# Fitting a minibinder to propanediol dehydratase

The target, a propanediol dehydratase from Syntrophomonadaceae (possibly a single domain of it): MRDLTAKETLSIVVCHEDGESARQLAEYASRGIEEEHMPVLLLPVATGNSIELARLACETSLLAVGVGIDQQGSISLTHFQMPADKPVLHAPSGSDTRKARLMGGNAARLYKRIPFIFE

The starting minibinder, 63 residues long: MTLYFFEREDGNNYYIKLYDEKKNEVIFVQSEDNEEVYSDSVRATLEEIEEFAKEEGFELLSR

Structure prediction before any mutation:
């Protein structure tokens, strides 16, 4: 894992498991975040389920918001103030790129404290 | 400061509420069949949120 600067972590963080499936979903989640005009940092992680990865992401983020994506296609969104095992939003396995993009948008909306979107 | 609430009900209805004390607003989420389907905001004071949490069994997590 490369060293992270404070400027890089002044972002919503997306942590994804190694592998093409999780990486693709993470790219779409990142697009969703950028569409809401928020900075994003994309970090590959060797292993972990989406809840664990979202936790790592929000703890890395100076904006306190994290998204976790695993190879099963599960996606979790959380905030630093949440318990480690209770994400704010959770998409079960088999997520597609549309759901990933929506989850990214909702990560930005969580930071802005505005309602989420699901369509 | 933001407060987080959890609720889990039988049948997988699921509500998450975020409180923004500067705005006196709560963001809620509704689930159907284990899928989040709707979110909106409503005006609420901290006292109203605390009463609601007690009535519904929500956990008040932080300030």
């Amino acid at each position: 894992m490369r060293d992270l600067t404070a400027k890089e972590t002044l972002s919503i963080v997306v942590c994804h498991e190694d592998g093409e499936s999780a990486r693709q979903l993470a790219e779409y989640a990142s697009r969703g975040i950028e569409e809401e005009h928020m900075p994003v940092l994309l970090l590959p992680v060797a292993t972990g389920n989406s809840i664990e990865l979202a936790r790592l992401a929000c703890e890395t983020s100076l904006l306190a918001v994290g998204v976790g994506i695993d190879q099963q296609g599960s996606i979790s969104l959380t905030h630093f103030q949440m318990p480690a095992d209770k994400p704010v939003l959770h998409a079960p396995s088999g997520s597609d790129t549309r759901k990933a993009r929506l989850m990214g948008g909702n990560a930005a909306r969580l930071y802005k404290r505005i309602p989420f979107i699901f369509e | 400061m933001t407060l987080y609430f959890f609720e889990r009900e039988d049948g997988n209805n699921y509500y998450i509420k975020l409180y923004d004390e500067k705005k006196n607003e709560v963001i809620f989420v509704q689930s159907e069949d284990n899928e989040e389907v709707y979110s909106d905001s409503v005006r609420a004071t901290l006292e109203e949120i605390e009463e609601f949490a007690k009535e519904e069994g929500f956990e008040l997590l932080s300030r």

The site lies between target His79 and the end of the target chain. It offers hydrophobic side chains such as Met82, Val88, Leu89, Leu110, Phe116 and Phe118, alongside the positive charges of Lys86 and Arg113. The starting binder meets it mainly with its strands: binder Asp20 pairs with target Arg113, and binder Ser39 hydrogen-bonds to the backbone of target Phe116.

All structures here are computer models, and every effect on binding is predicted from them, not measured. Each step makes one or more swaps in the binder and is compared with the parent sequence, the best design up to that point.

## Step 1

What happens when Tyr38→Glu is paired with Leu61→Ile?

The pair is predicted to be very harmful, so the parent sequence stays. Binder Tyr38 grazes target Phe118, and binder Leu61 rests on target Pro83. The variant cannot be placed reliably on the target. A charge beside a phenyl ring may be unwelcome, but neither swap is tested alone.

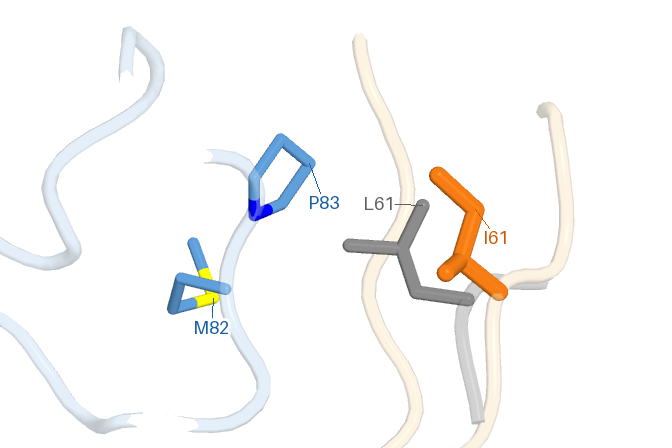
Leu61→Ile beside target Met82 and Pro83, with the old side chain gray, the new one orange and the target's residues blue. Here and below, any dashes link polar atoms that lie close in one sampled model; a bond that most other predictions lack is treated as absent in the text.

## Step 2

How do Tyr4→Trp and Phe6→Leu fare in the first strand?

They are predicted to be strongly harmful and are dropped. Neither original residue keeps a steady hold on the target, yet the variant has no dependable binding position. The contacts do not explain this; perhaps these rings support the binder's own fold.

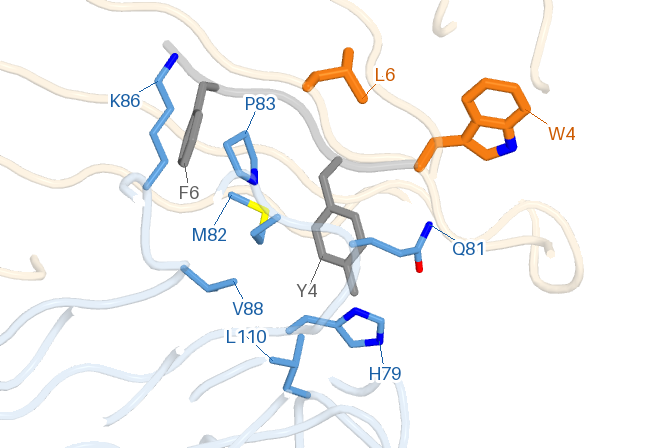
Tyr4→Trp and Phe6→Leu, with target residues including His79, Met82, Val88 and Leu110.

## Step 3

What comes of Leu18→Ile with Leu61→Phe?

This combination is predicted to be very harmful, and the parent sequence stands. Binder Leu18, in the second strand, lies against target Leu110, while binder Leu61 meets target Pro83 from a loop. No convincing complex emerges for the variant. Both swaps remain hydrophobic, which suggests a problem of shape at one position or both.

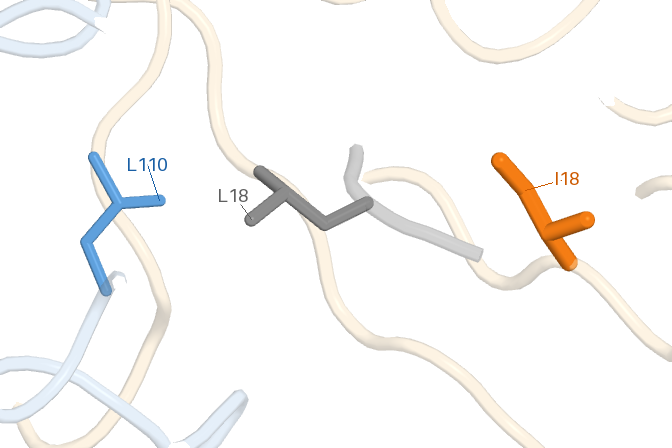
Leu18→Ile near target Leu110, with the variant overlaid on the parent's pose.

## Step 4

What does Asn34→Gly do on its own?

It is predicted to be helpful and enters the parent sequence. This loop position has no steady target contact before or after, but the interface shifts elsewhere. Binder Phe5 gains target Leu110, and binder Lys17 reaches target Phe116 and the backbone of Val88. Binder Ile16 loses target Val88, binder Val29 loses target Leu89, and binder Glu36 loses its hydrogen bond to target His90. Glycine's flexible backbone may let the neighbouring strands settle differently.

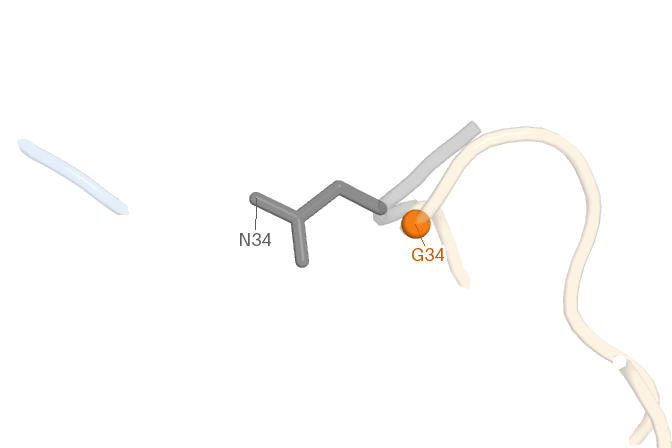
Asn34→Gly, with no target residue close enough to be drawn.

## Step 5

How does the binder respond to Lys23→Arg and Val29→Met?

The swaps are predicted to be severely harmful, and neither is kept. Binder Lys23, in a loop, brushes target Lys112 and Arg113. Binder Val29, in the third strand, sits against target Phe116 and Phe118. A longer methionine could crowd those rings, but without a trustworthy model of the variant this is a guess.

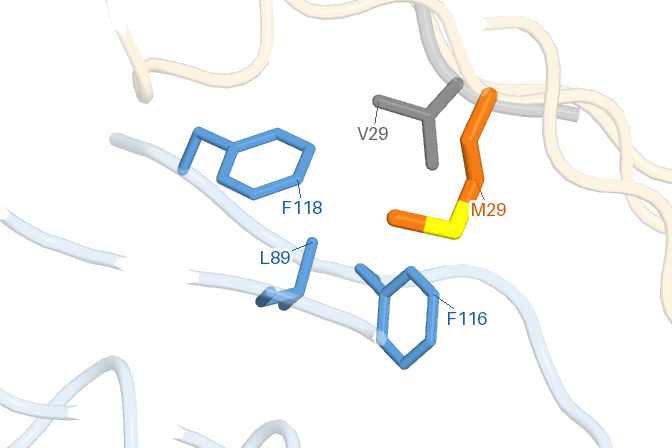
Val29→Met overlaid on the parent's pose, near target Leu89, Phe116 and Phe118.

## Step 6

What follows from Leu3→Tyr, Tyr38→Leu and Asp40→Ser?

The trio is predicted to be very harmful and is discarded. Binder Leu3 nestles against target His79 and Arg113, whereas binder Tyr38 and Asp40 only skim target Phe118 and Pro115, respectively. The variant's placement is uncertain. Added bulk at the closely engaged position 3 is one possible cause.

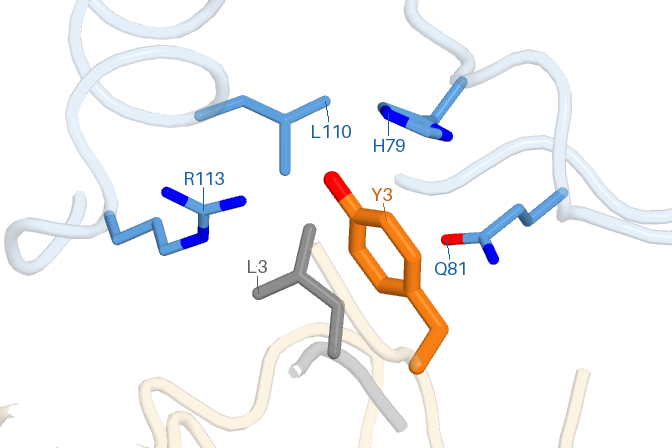
Leu3→Tyr among target His79, Gln81, Leu110 and Arg113.

## Step 7

What if Ile27→Asp comes with Glu36→Ile?

The result is predicted to be strongly harmful, leaving the parent sequence in place. Binder Ile27 covers target Arg113, Ile114 and Pro115, and binder Glu36 lies along target Leu89 and Phe118. Aspartate could in principle pair with the arginine, but no reliable complex appears. Losing hydrophobic cover at position 27 may cost more than the charge offers.

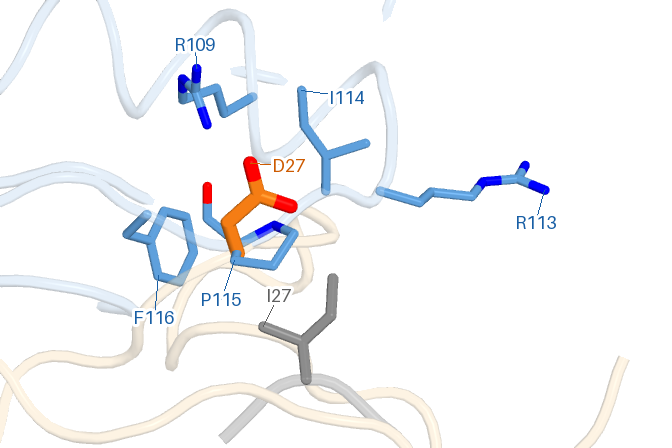
Ile27→Asp overlaid on the parent's pose, near target Arg113, Ile114 and Pro115.

## Step 8

Where do Asp20→Trp and Ile27→Val lead?

Together they are predicted to be very harmful and are set aside. Binder Asp20 touches target Arg113 only lightly in this parent, while binder Ile27 presses on the same loop. The variant finds no clear seat. Replacing a small acid with a bulky ring near arginine seems the harsher change, though the effects cannot be separated.

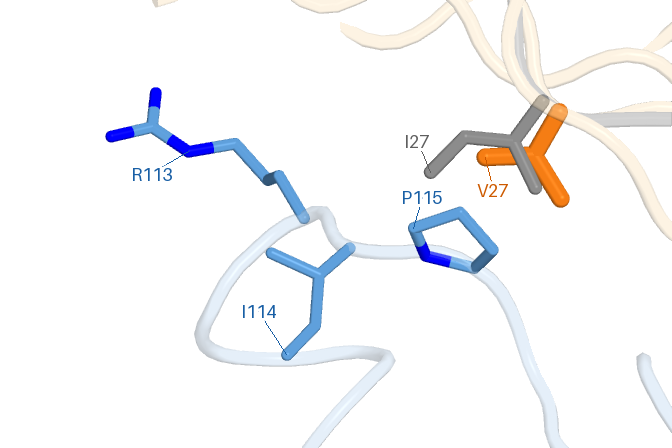
Ile27→Val beside target Arg113, Ile114 and Pro115.

## Step 9

What do Ser39→Ile and Ser41→Gln do in the fourth strand?

They are predicted to be severely harmful, so both serines stay. Binder Ser39 fits against target Pro115 and Phe116 and hydrogen-bonds to the latter's backbone; binder Ser41 just reaches the proline. The variant cannot be positioned with confidence. Larger side chains may block this close approach, and isoleucine has no hydroxyl to offer.

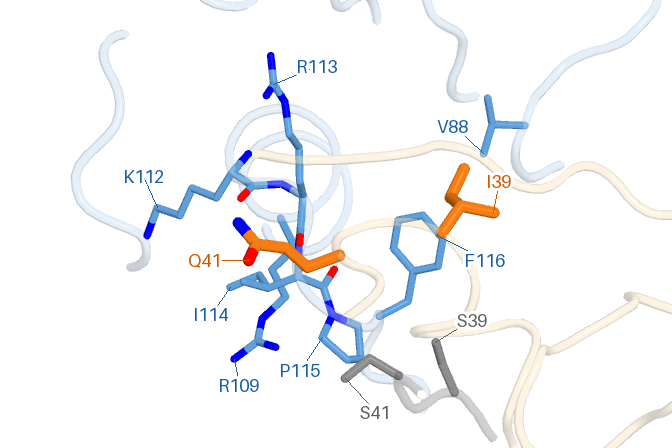
Ser39→Ile and Ser41→Gln overlaid on the parent's pose, near target Ile114, Pro115 and Phe116.

## Step 10

How do Lys17→Ala and Glu36→Leu affect the design?

The pair is predicted to be helpful and is carried forward. Binder Ala17 gives up lysine's contacts with target Val88 and Phe116. Binder Leu36 lies on target Phe116 and Phe118, where glutamate meets Leu89 and Phe118. Leucine plausibly suits this oily patch better than an acid, though either swap could be responsible. Elsewhere, binder Ile16 and Leu61 gain target Met82, while binder Phe5 and Val29 lose target Val88 and Phe118, respectively.

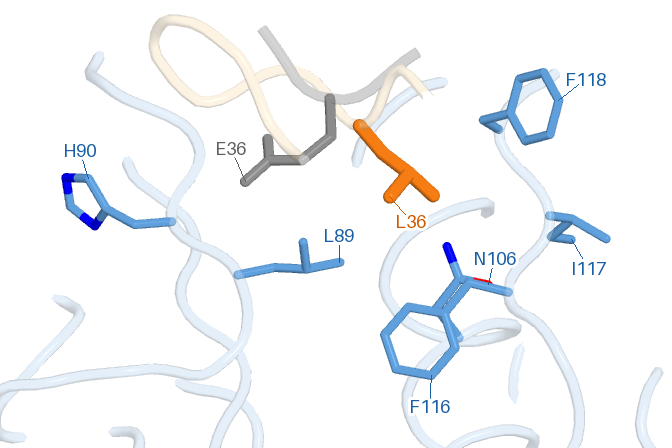
Glu36→Leu with target Leu89, Phe116 and Phe118.

## Step 11

What is the effect of Asp20→Glu plus Leu61→Phe?

It is predicted to be very harmful, and the swaps are dropped. Binder Glu20 keeps the salt bridge to target Arg113, and binder Phe61 still meets target Met82 and Pro83. However, binder Leu3 loses target His79 and binder Phe5 loses target Leu110. The larger replacements may preserve their own contacts by displacing the first strand.

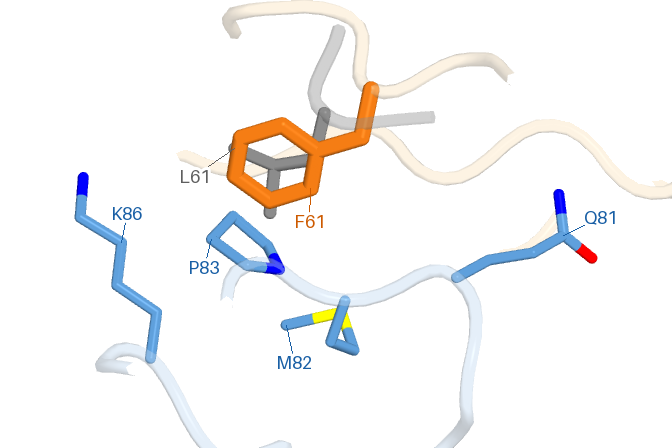
Leu61→Phe beside target Gln81, Met82, Pro83 and Lys86.

## Step 12

How does the set Leu18→Trp, Asp20→Leu and Tyr38→Phe turn out?

It is predicted to be strongly harmful and is not adopted. Binder Trp18 engages target Leu110 more fully, and binder Phe38 still only grazes target Phe118. Binder Leu20 touches target Arg113 but cannot form the salt bridge. Although binder Glu9 and Tyr14 gain contacts around target Lys86, the first strand lets go of target His79, Leu110 and a hydrogen bond to Gln81. These losses may outweigh the added packing.

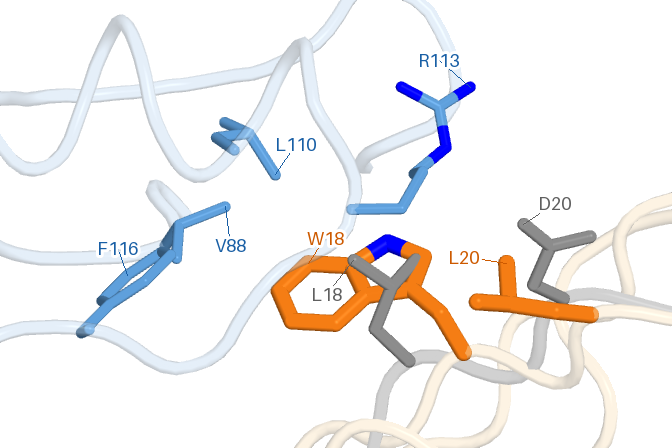
Leu18→Trp and Asp20→Leu with target Val88, Leu110, Arg113 and Phe116.

## Step 13

What about Leu18→Ile, Glu56→His and Leu61→Ile?

These are predicted to be helpful, and all join the parent sequence. Binder Ile18 lightly touches target Phe116 as well as Leu110, and binder Ile61 stays on target Met82 and Pro83. Position 56, in the binder's helix, has no steady target contact, and binder Ile16 loses target Met82. The contacts leave the gain unexplained. Both isoleucines appear in earlier rejected pairs, so a combination's outcome need not apply to each member.

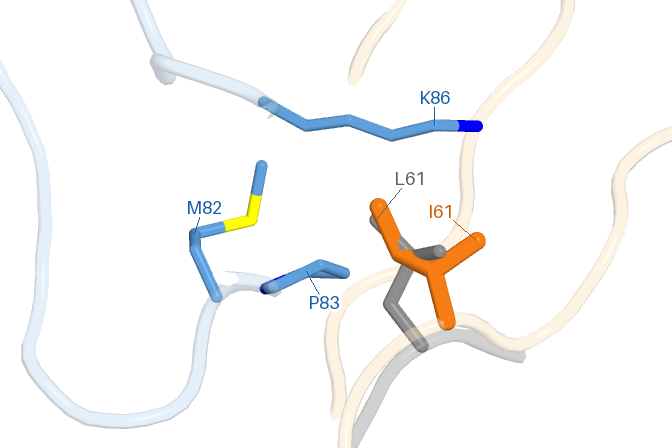
Leu61→Ile near target Met82, Pro83 and Lys86.

## Step 14

What do Glu7→Phe and Leu36→Phe bring?

The change is predicted to be very harmful, so the parent sequence holds. Binder Phe7 still lies against target Lys86 but forfeits glutamate's salt bridge. Binder Phe36 keeps target Phe118 and trades Phe116 for Leu89 and Met103. The lost charge pair, the bulk at position 36, or both could account for this.

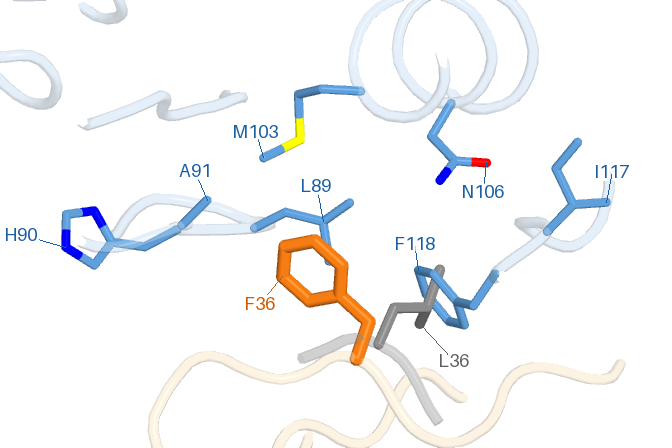
Leu36→Phe among target Leu89, Met103 and Phe118.

## Step 15

How do Lys23→Arg and Ile27→Val behave together?

They are predicted to be helpful and are kept. Binder Arg23 turns a glancing contact into a hydrogen bond to the backbone of target Lys112, despite the nearby positive charge of Arg113. The smaller binder Val27 retains target Arg113 and Ile114. Binder Glu9 and Tyr14 gain contacts around target Lys86, while binder Leu3, Glu7 and Ser62 lose some packing. In hindsight, Met29 and Trp20 look the likelier culprits in steps 5 and 8, although the parent has since changed.

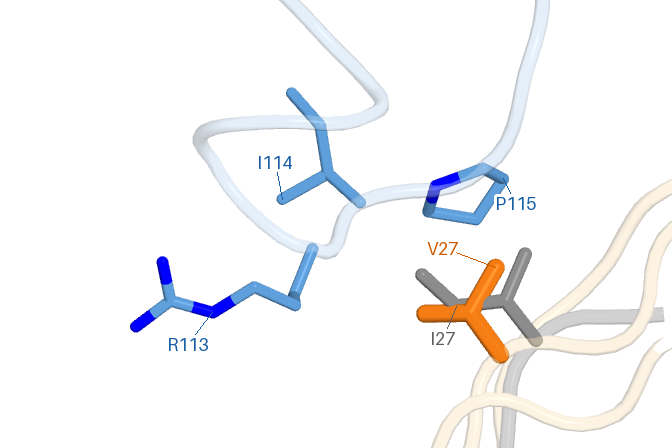
Ile27→Val against target Arg113, Ile114 and Pro115.

## Step 16

What does the lone swap Ser31→Ile do?

It is predicted to be harmful, and serine remains. Binder Ser31, in the third strand, skims target Val88 and Leu89, whereas isoleucine settles onto Leu89. Binder Leu3, Glu7 and Ile18 also gain packing, but binder Glu9 loses its salt bridge to target Lys86, and binder Tyr14 leaves target Met82 and Lys86. Closer local packing apparently comes at a cost elsewhere.

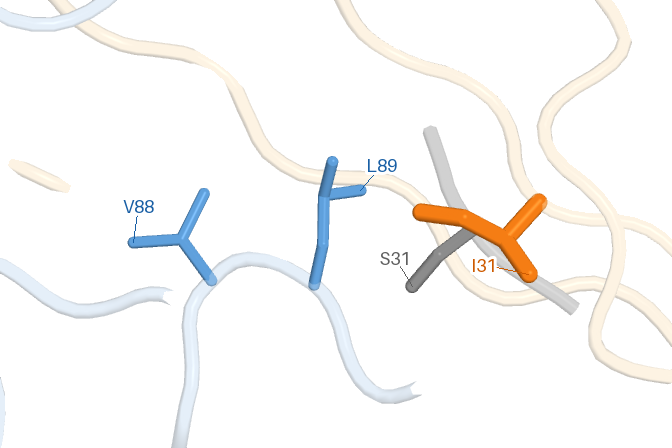
Ser31→Ile beside target Val88 and Leu89.

## Step 17

What results from Tyr14→Arg and Leu36→Ala?

The swaps are predicted to be helpful, giving a new parent sequence. Binder Arg14 exchanges tyrosine's packing on target Met82 and Lys86 for hydrogen bonds to the backbone of Pro87 and Val88. Binder Ala36 keeps target Phe118 but releases Leu89 and Phe116. In the first strand, binder Leu3 gains target His79 and binder Phe5 gains target Val88 and Leu110, while binder Glu9 and Ile16 lose contacts. The new hydrogen bonds or the smaller side chain may let the sheet sit better.

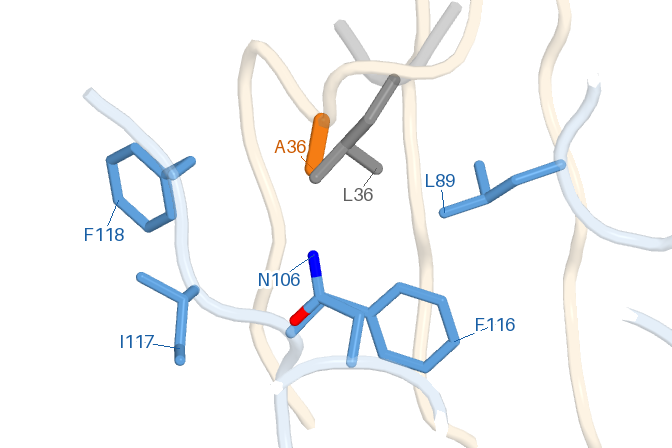
Leu36→Ala with target Leu89, Phe116 and Phe118.

## Step 18

How does the design take Met1→Ala and Arg14→Asn?

The pair is predicted to be harmless, leaving binding about the same, and the parent sequence is retained. Binder Ala1 loses methionine's contact with target Arg113. Binder Asn14 merely brushes target Val88, which binder Phe5 also releases. This suggests that neither Met1's packing nor Arg14's hydrogen bonds are essential.

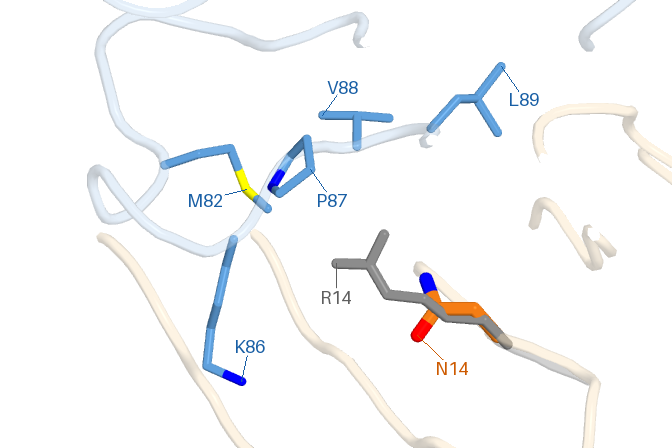
Arg14→Asn near target Lys86, Pro87 and Val88.

## What this target wants from a binder

The best design overall comes from step 17: MTLYFFEREDGNNRYIAIYDEKRNEVVFVQSEDGEAVYSDSVRATLEEIEEFAKEHGFELISR

It carries Tyr14→Arg, Lys17→Ala, Leu18→Ile, Lys23→Arg, Ile27→Val, Asn34→Gly, Glu36→Ala (by way of leucine), Glu56→His and Leu61→Ile. Its predicted binding is far better than the starting design's, and its interface is modelled with confidence.

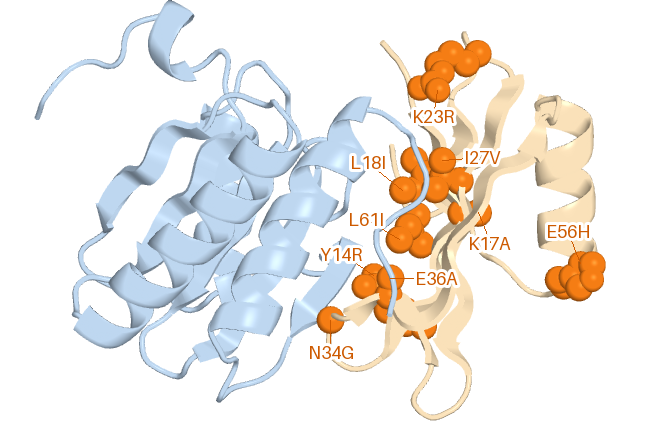
The whole final complex, with the target pale blue, the binder pale orange and the side chains that differ from the start as orange spheres.

The predictions favor a sheet that covers the target's hydrophobic surface with mostly compact side chains. Binder Val27 lies on target Arg113 and Ile114, binder Ile18 and Val29 on target Phe116, binder Ala36 on target Phe118, and binder Ile61 on target Met82 and Pro83. Binder Leu3 and Phe5 cover the region around target His79, and binder Tyr38 adds a ring against target Phe118.

Around this core, they favor acids facing the target's positive charges: binder Glu7 with target Lys86, and binder Asp20 with target Arg113. The final model also pairs binder Glu35 with target Arg98. Hydrogen bonds to the target's backbone link binder Ser39 to Phe116, binder Arg23 to Lys112 and Arg113, and the backbones of binder Gly34 and Arg63 to His90 and Gln81, respectively. Glycine at position 34 is the only predicted gain traced to a single swap.

The predictions disfavor isoleucine at binder position 31. They also disfavor combinations that replace Asp20, remove the acid at 7, put an acid at 27, or add bulk at 3, 29, 39 or 61, though these warnings rest on grouped swaps. Extra packing at one position is best judged by what happens across the rest of the interface.